# Antibody variants against the ZNG1B CobW C-terminal domain

A loop proline, presenting both a nonpolar ring and a backbone carbonyl, stands out beside the β-strands that form much of this binding site. It belongs to the CobW C-terminal domain of human zinc-regulated GTPase metalloprotein activator 1B (ZNG1B), here paired with an antibody Fv. All structures were modeled, so every effect on binding is a prediction rather than a measurement.

Target sequence: IVTITFEVPGNAKEEHLNMFIQNLLWEKNVRNKDNHCMEVIRLKGLVSIKDKSQQVIVQGVHELYDLEETPVSWKDDTERTNRLVLLGRNLDKDILKQLFIATV

Starting Fv: VH: EVQLVQSGAEVKKPGASVKVSCKASGYIFEFFEIHWVRQAPGQGLEWIGGIDLEDGETYYRRKFQGRVTMTADTSTSTVYMELSSLRSEDTAVYYCARIFLNLETDGQLTFYWGQGTLVTVSS VL: DVQVTQSPSSLSASVGDRVTITCRSSQSLLNSKGNNGLSWYLHKPGKAPQLLIYDASNRVSGVPDRFSGSGSGTDFTLTISSLQPEDFATYYCLQVLDTLRTFGQGTKVEIK

This is the structural model for those sequences.
């Protein structure tokens, strides 16, 4: 079991973000370099969704996840940065980061 | 919609115990900590303790250790705070609150509160 | 334990006045990411506390611009630039640097 953390600047498209999470948690079709399925046990995130001024939190445990818009606004004068923390088995940080970048 | 709904007011005698419930809805119960805060008449806000619903770990302010117990029932999405050996100075409004951790700053913020439960301890 | 001390304990002011409340911590509230674990709350009788300012200076969305927070380390200030009738309340600072939390004693703001 490992914990990985990464940051990606930009604004995620909500539909793509949902597909990213669903592929990890529901379809379980994301594989590492050794062709083993990445098993995500827990997902935590602070994300910027395109066209939303508020920070959105992502929480996932096994097959359950939720996106919650918070009363915390992104600051107008700084680049928004998405932050994810994943706990699980067979996780590959570089692969997961690139898959998340594709949502931006 | 996130809601925390607490049990109704209680009147107790000194030496008894009280158990206040806090039912959560509108989110996945295990993702967040629930903390308890009270205010006695004419006094300020006082933090009592909290429970991490992910692993069931509890932490109590030293003043309350030995008298307070926080538990949860995941099947009903309900947290309980039990305070024993009640004294007149335990008369207060008791609030539950959900804790949000901001991954950008490590700040811990509280946006959602229960409506409060008045506990009165009198002879 | 971290102690936090508010000043003043109470004040009376008129609508339109500038109000300043201070909070002093027994130790620095600066965390490893360079943010201060200090929040400001408004509390009215019969209502749950309301978060106004987090991380010392960040206003919660929907909180009026007249509320501002400043300070770093051990000394913090909440300012209400032009007091309104609805601002009658008791204000609390809260240190949230660690697992254990400490409220200040509160400052009661009374409108003349």
């Amino acid at each position: 079991i490992v914990t990985i953390t990464f940051e990606v600047p930009g604004n995620a498209k909500e539909e793509h973000l949902n597909m990213f999470i669903q592929n990890l948690l529901w379809e379980k079709n994301v594989r590492n370099k050794d062709n083993h399925c990445m098993e995500v046990i827990r997902l935590k995130g602070l994300v910027s969704i395109k066209d939303k001024s508020q920070q959105v939190i992502v929480q996932g445990v096994h097959e359950l996840y939720d996106l919650e818009e918070t009363p915390v606004s992104w600051k107008d004068d700084t680049e928004r940065t998405n932050r994810l923390v994943l706990l699980g088995r067979n996780l590959d940080k570089d692969i997961l980061k690139q898959l998340f970048i594709a949502t931006v | 919609e996130v809601q925390l709904v607490q049990s109704g007011a209680e009147v107790k005698k000194p030496g008894a115990s009280v158990k206040v419930s806090c039912k959560a809805s509108g989110y996945i119960f295990e993702f967040f900590e629930i903390h308890w805060v009270r205010q006695a008449p004419g006094q300020g806000l006082e933090w009592i303790g909290g429970i991490d619903l992910e692993d069931g770990e509890t932490y109590y302010r030293r003043k309350f250790q030995g008298r307070v117990t926080m538990t949860a029932d995941t099947s009903t999405s309900t947290v309980y705070m039990e305070l024993s050996s009640l004294r007149s100075e335990d008369t207060a409004v008791y609030y539950c609150a959900r804790i949000f951790l901001n991954l950008e700053t490590d700040g811990q913020l509280t946006f959602y509160w229960g409506q409060g439960t008045l506990v009165t301890v009198s002879s | 334990d971290v102690q936090v001390t508010q000043s003043p304990s109470s004040l009376s002011a008129s609508v339109g006045d500038r109000v300043t409340i201070t909070c002093r911590s027994s130790q620095s509230l600066l965390n490893s990411k360079g943010n201060n674990g200090l929040s400001w709350y408004l509390h009215k009788p019969g209502k749950a506390p309301q978060l106004l300012i987090y991380d010392a200076s960040n206003r919660v969305s929907g909180v009026p611009d007249r509320f501002s927070g400043s300070g770093s380390g051990t000394d913090f200030t909440l300012t209400i630039s032009s007091l309104q009738p609805e601002d009658f309340a008791t204000y609390y600072c809260l240190q949230v640097l660690d697992t254990l939390r400490t409220f200040g004693q509160g400052t009661k703001v009374e409108i003349k």

Numbering is sequential along each chain and follows no antibody scheme. Binder residues carry VH or VL, and all others belong to the target. The starting Fv served as the first lead.

## Candidate 1

Leucine in place of VH Phe32, in CDR-H1, gave a poorer predicted binder. The ring had rested on Ile57 and Gln59, whereas leucine found no lasting partner. Contacts gained elsewhere with Asp66 and Glu68 did not compensate, suggesting that this strand surface needed the ring's reach.

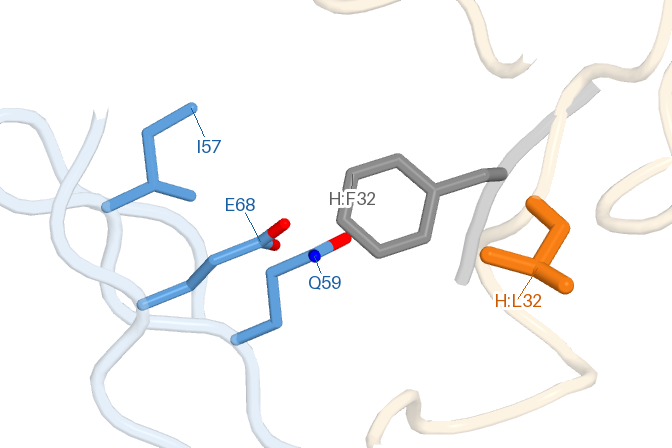
Leucine (orange) in place of VH Phe32 (gray), with target residues Ile57, Gln59 and Glu68 in blue. Each close-up shows one of several predicted models, with close polar atoms joined by dashes; the text follows the consensus of the predictions, so the two can differ.

## Candidate 2

With leucine in place of VH Glu104 (CDR-H3) and phenylalanine in place of VL Tyr54 (framework), the Fv slightly outperformed the start in silico and became the current lead. The glutamate had hydrogen-bonded to Gln55 and touched Arg83. Leucine gave up that bond but settled among Leu46, Trp74, Thr81 and Arg83, while neighboring VH Leu103 left Leu46 and gained a backbone hydrogen bond to Arg83. Either VL ring lay against Val72. Broader nonpolar packing may explain the gain, although neither mutation was tested alone.

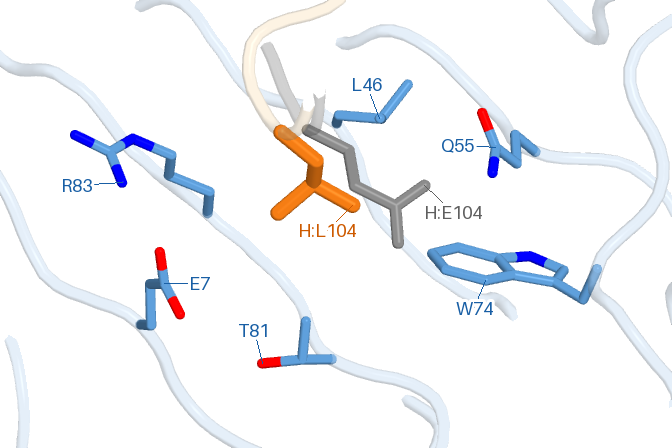
Leucine in place of VH Glu104, with Leu46, Gln55, Trp74, Thr81 and Arg83.

## Candidate 3

This candidate combined isoleucine in place of VH Phe31 (CDR-H1) with glutamate in place of VL Val60 and phenylalanine in place of VL Ser61 (both CDR-L2). It was a far poorer predicted binder than the current lead. Isoleucine still met Gln59 and Val61 but no longer reached Arg42 or Gly60. Both VL positions stayed against Pro71, though the serine's hydrogen bonds to Gln54, Pro71 and Ser73 vanished. Reduced packing, lost bonds and a charge beside proline could each have contributed.

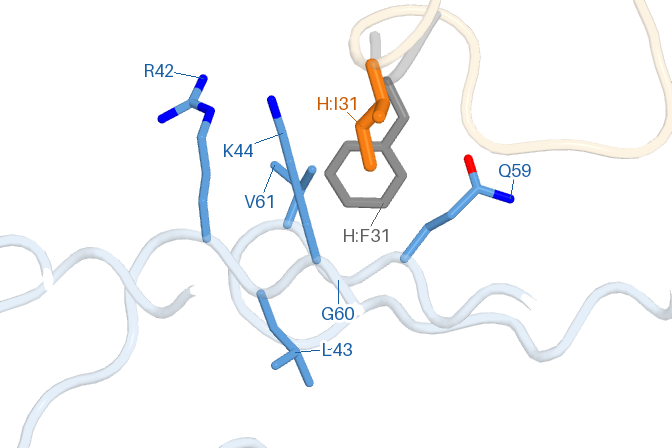
Isoleucine in place of VH Phe31, with Arg42, Gln59, Gly60 and Val61.

## Candidate 4

Arginine in place of VH Tyr112 (CDR-H3), together with methionine in place of VL Val60, underperformed in silico. Arginine, like tyrosine, only grazed Glu68, and methionine kept valine's contact with Pro71. The cost may have been indirect: VH Phe32 left Gln59, VH Phe111 traded Val72 for Thr70, and VH Leu103 lost its bond to Arg83.

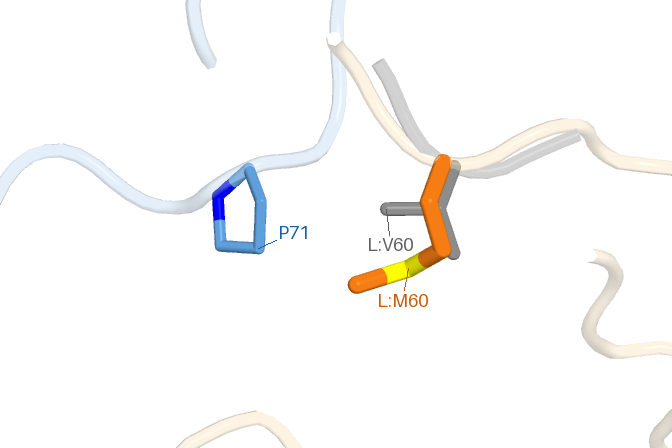
Methionine in place of VL Val60, with Pro71.

## Candidate 5

Histidine in place of VH Tyr27 and of VH Phe31 (CDR-H1), plus serine in place of VH Asn102 (CDR-H3), produced a far poorer predicted binder. In the current lead, the tyrosine brushed Asp66 and Glu68, the phenylalanine covered Arg42 and Gln59 through Val61, and the asparagine hydrogen-bonded to Gln55. The variant could not be placed reliably on the target, leaving no new contacts to interpret.

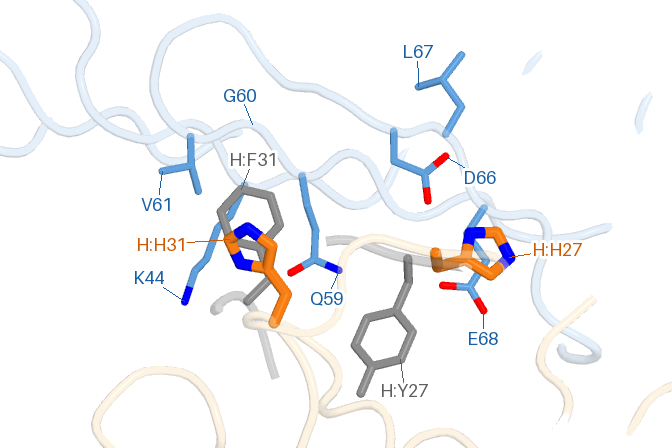
Histidines in place of VH Phe31 and VH Tyr27, with Gln59, Gly60, Val61, Asp66 and Glu68.

## Candidate 6

The mutations were threonine in place of VH Glu30 (CDR-H1), serine in place of VL Asn58 (CDR-L2) and tyrosine in place of VL Ser61. The result was a better predicted binder, and all three were carried forward. Neither residue at VH position 30 engaged the target steadily, and the asparagine's hydrogen bond to Lys75 was lost. Tyrosine gave up the old serine's side-chain hydrogen bonds but leaned on Gln54 and Pro71, preserving the backbone pairing with Pro71. These contacts did not reveal which mutation helped.

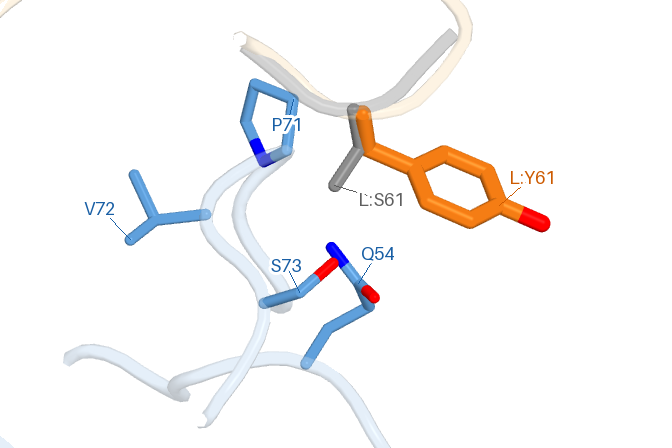
Tyrosine in place of VL Ser61, with Gln54, Pro71, Val72 and Ser73.

## Candidate 7

With threonine in place of VH Phe111, in CDR-H3, the design underperformed the current lead in silico. Phenylalanine had spanned Pro71 and Val72, while threonine reached only Pro71. A small polar side chain probably covered this nonpolar loop less well than an aromatic ring.

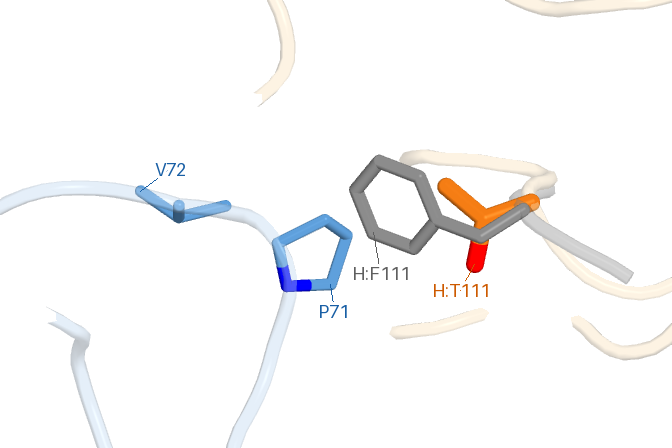
Threonine in place of VH Phe111, with Pro71 and Val72.

## Candidate 8

Arginine in place of VH Leu101 and serine in place of VH Thr110 (CDR-H3), with proline in place of VL Thr99 (CDR-L3), left predicted binding about the same and were not kept. None of these positions held a steady target contact before or after, which may explain their tolerance.

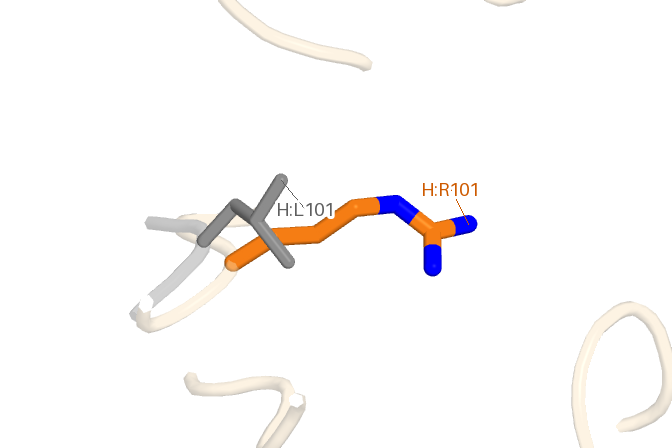
Arginine in place of VH Leu101, with no target residue near enough to draw.

## Candidate 9

Leucine in place of VH Gly107, in CDR-H3, outperformed the current lead in silico and was retained. Neither residue touched the target consistently, so contacts did not explain the gain. Replacing a flexible glycine might have steadied the loop.

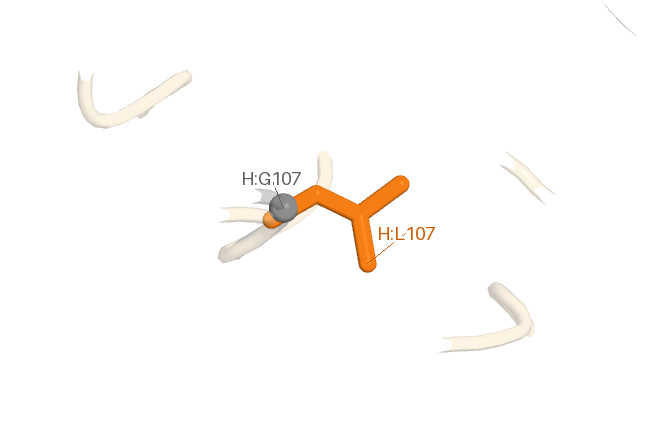
Leucine in place of VH Gly107, with no target residue close enough to show.

## Candidate 10

Serine in place of VL Tyr61 performed about equally in silico, and the current lead kept tyrosine. Serine restored hydrogen bonds to Gln54 and Ser73, apparently a fair exchange for the ring's packing on Gln54. Both residues paired with the backbone of Pro71. Tyrosine alone was therefore a doubtful explanation for the gain in candidate 6.

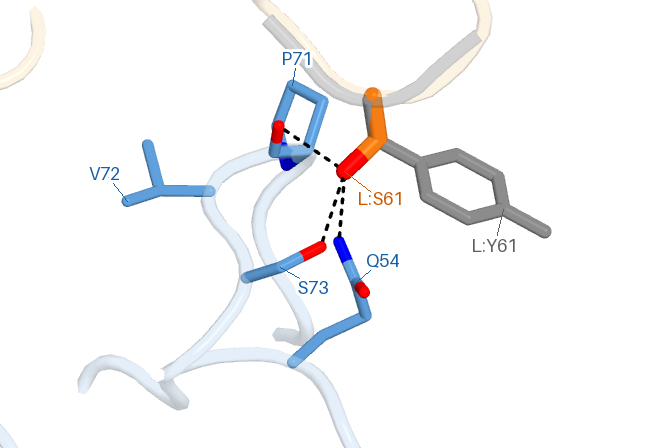
Serine in place of VL Tyr61, with Gln54, Pro71, Val72 and Ser73.

## Candidate 11

Putting leucine in place of VL Phe54 made a poorer predicted binder. The framework ring had sat against Val72, which leucine only skimmed, probably for lack of reach. Across the interface, VH Phe31 also lost its backbone hydrogen bond to Gln59 and its contact with Gly60 and Val61.

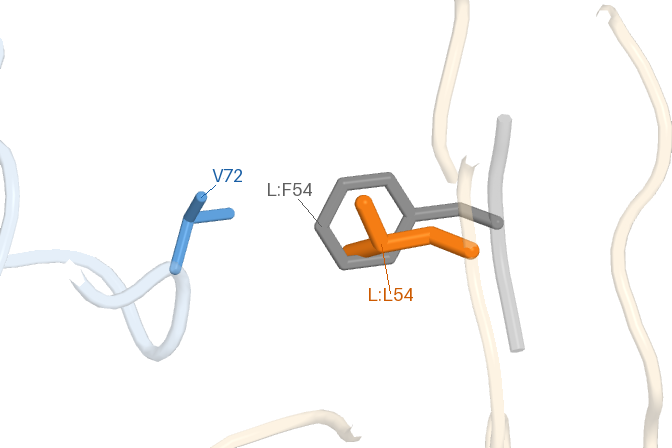
Leucine in place of VL Phe54, with Val72.

## Candidate 12

Methionine in place of VH Leu109, in CDR-H3, roughly matched the current lead in silico and was not adopted. Both side chains made only glancing contact with Val72, consistent with a conservative swap at the rim of the interface.

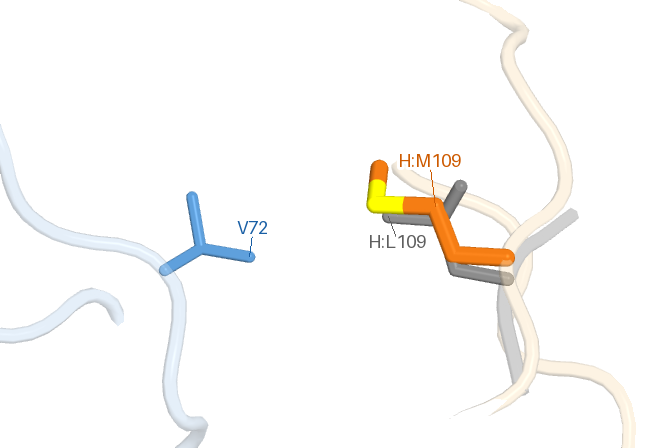
Methionine in place of VH Leu109, with Val72.

## Candidate 13

Aspartate in place of VH Leu103, in CDR-H3, underperformed by a wide margin in silico. Leucine had lain over Lys44 and Gly45, with its backbone bonded to Arg83. Aspartate scarcely met Lys44 despite their opposite charges, and the Fv shifted, passing the Arg83 bond to VH Leu104. The surface over Gly45 appeared to need nonpolar cover more than a countercharge.

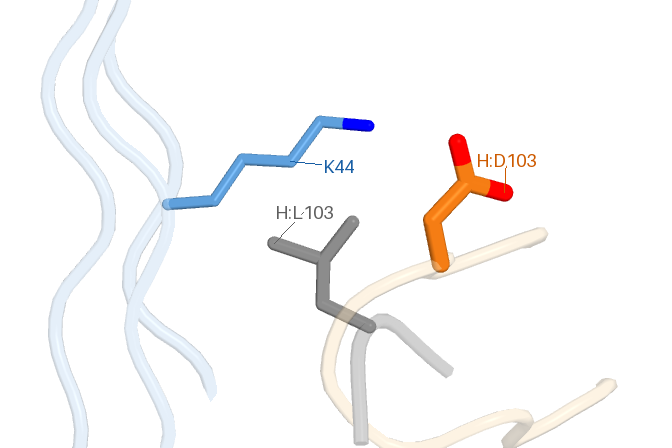
Aspartate in place of VH Leu103, with Lys44 and the old binder overlaid on the new pose.

## Candidate 14

Isoleucine in place of VH Phe100 (CDR-H3) and serine in place of VL Tyr61 gave a comparable predicted binder, so the current lead stood. Phenylalanine had contacted Leu46, Ile57 and Thr70, of which isoleucine kept only Ile57. The serine's hydrogen bonds returned and VH Asn102 picked up Leu46, possibly offsetting that loss.

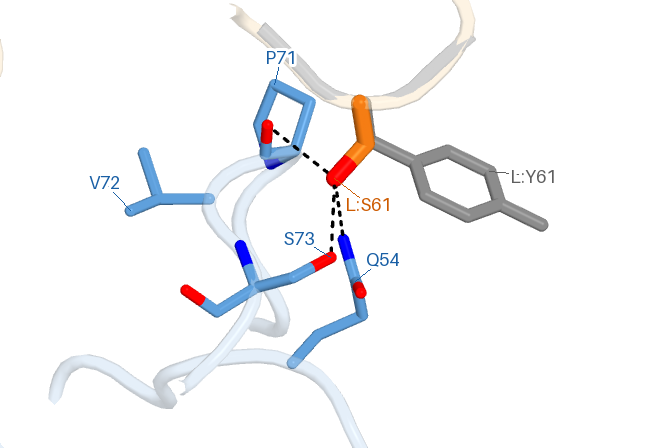
Serine in place of VL Tyr61, with Gln54, Pro71, Val72 and Ser73.

## Candidate 15

Pairing isoleucine in place of VH Phe100 with tyrosine in place of VH Phe111 made little difference in silico, and neither was kept. Isoleucine merely brushed Ile57, Thr70 and Pro71. Tyrosine held Pro71 and lost Val72, as threonine had in candidate 7, suggesting that aromatic bulk mattered more here than the Val72 contact itself.

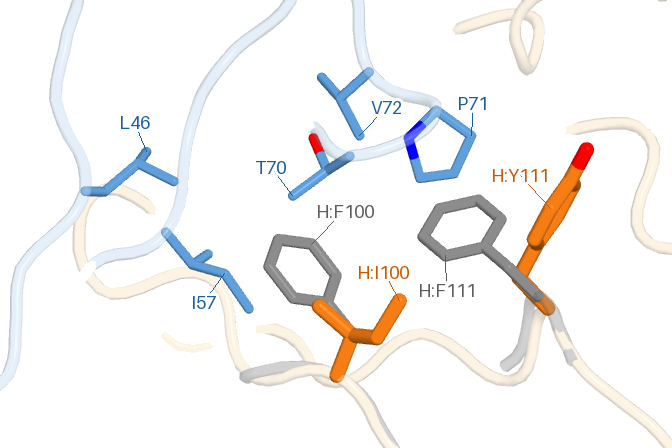
Isoleucine in place of VH Phe100 and tyrosine in place of VH Phe111, with Leu46, Ile57, Thr70, Pro71 and Val72.

## Candidate 16

This variant carried threonine in place of VH Phe100, lysine in place of VH Leu101 and serine in place of VL Tyr61. Predicted binding stayed about level, and the current lead was unchanged. Threonine and lysine only grazed Ile57, serine again bonded to Gln54 and Ser73, and VH Leu103 lost its bond to Arg83. Neither that bond nor the VH Phe100 ring seemed essential in this setting.

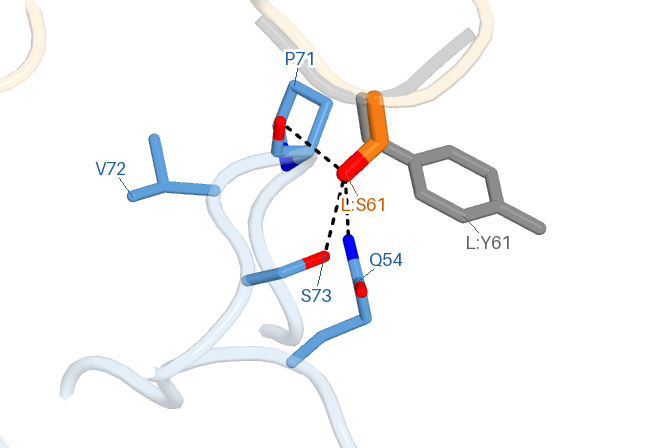
Serine in place of VL Tyr61, with Gln54, Pro71, Val72 and Ser73.

## Candidate 17

With proline in place of VH Leu103, the Fv was a far poorer predicted binder. Proline kept Gly45 and the backbone bond to Arg83 but exchanged Lys44 for Leu46. Meanwhile, VH Phe100 left Leu46 and Thr70, and VH Phe31 lost its bond to Gln59. Nonpolar character alone seemed insufficient, perhaps because proline lacks leucine's reach and constrains the backbone.

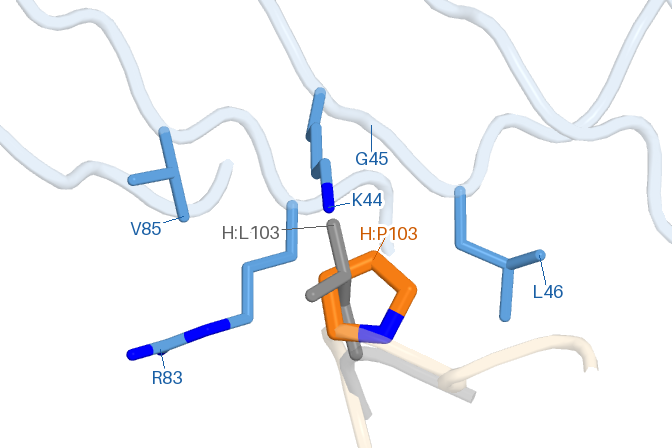
Proline in place of VH Leu103, with Lys44, Gly45, Leu46, Arg83 and Val85.

## The best design and what the predictions favored

Candidate 9 finished as the best design, a far better predicted binder than the start. It combined the mutations of candidates 2, 6 and 9: VH Thr30, VH Leu104, VH Leu107, VL Phe54, VL Ser58 and VL Tyr61.

Final Fv: VH: EVQLVQSGAEVKKPGASVKVSCKASGYIFTFFEIHWVRQAPGQGLEWIGGIDLEDGETYYRRKFQGRVTMTADTSTSTVYMELSSLRSEDTAVYYCARIFLNLLTDLQLTFYWGQGTLVTVSS VL: DVQVTQSPSSLSASVGDRVTITCRSSQSLLNSKGNNGLSWYLHKPGKAPQLLIFDASSRVYGVPDRFSGSGSGTDFTLTISSLQPEDFATYYCLQVLDTLRTFGQGTKVEIK

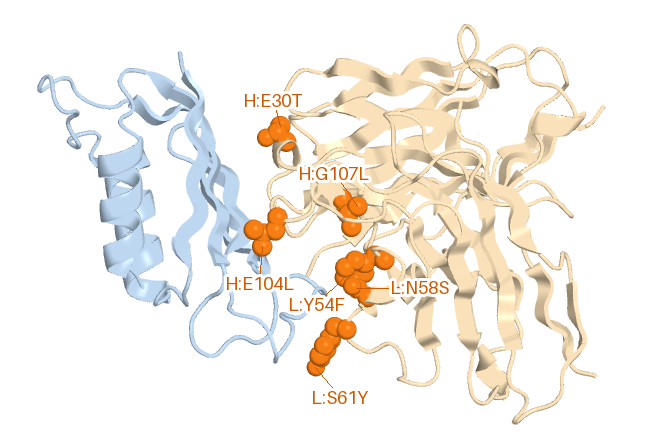
The final complex, with the target pale blue, the binder pale orange and side chains that differ from the start as orange spheres.

On the strands, the predictions favored leucine at VH 103 over Lys44 and Gly45, and phenylalanine at VH 32 against Ile57. Phenylalanine at VH 31 and leucine at VH 104 packed broadly, but were only changed alongside other mutations. The salt bridges from VH Glu54 to Arg42 and VH Arg98 to Glu68 went untested.

At the Pro71–Val72 loop, the models preferred aromatic rings at VH 111 and VL 54. VL 61 accepted serine or tyrosine, both of which preserved backbone pairing with Pro71. Elsewhere, VH 100 tolerated smaller side chains in the combinations tried, and leucine was favored over glycine at VH 107 despite lacking a steady contact.

The predictions argued most strongly against aspartate or proline at VH 103 and against the combinations that removed VH Phe31. They also disfavored replacing the rings at VH 32, VH 111 or VL 54 with smaller side chains.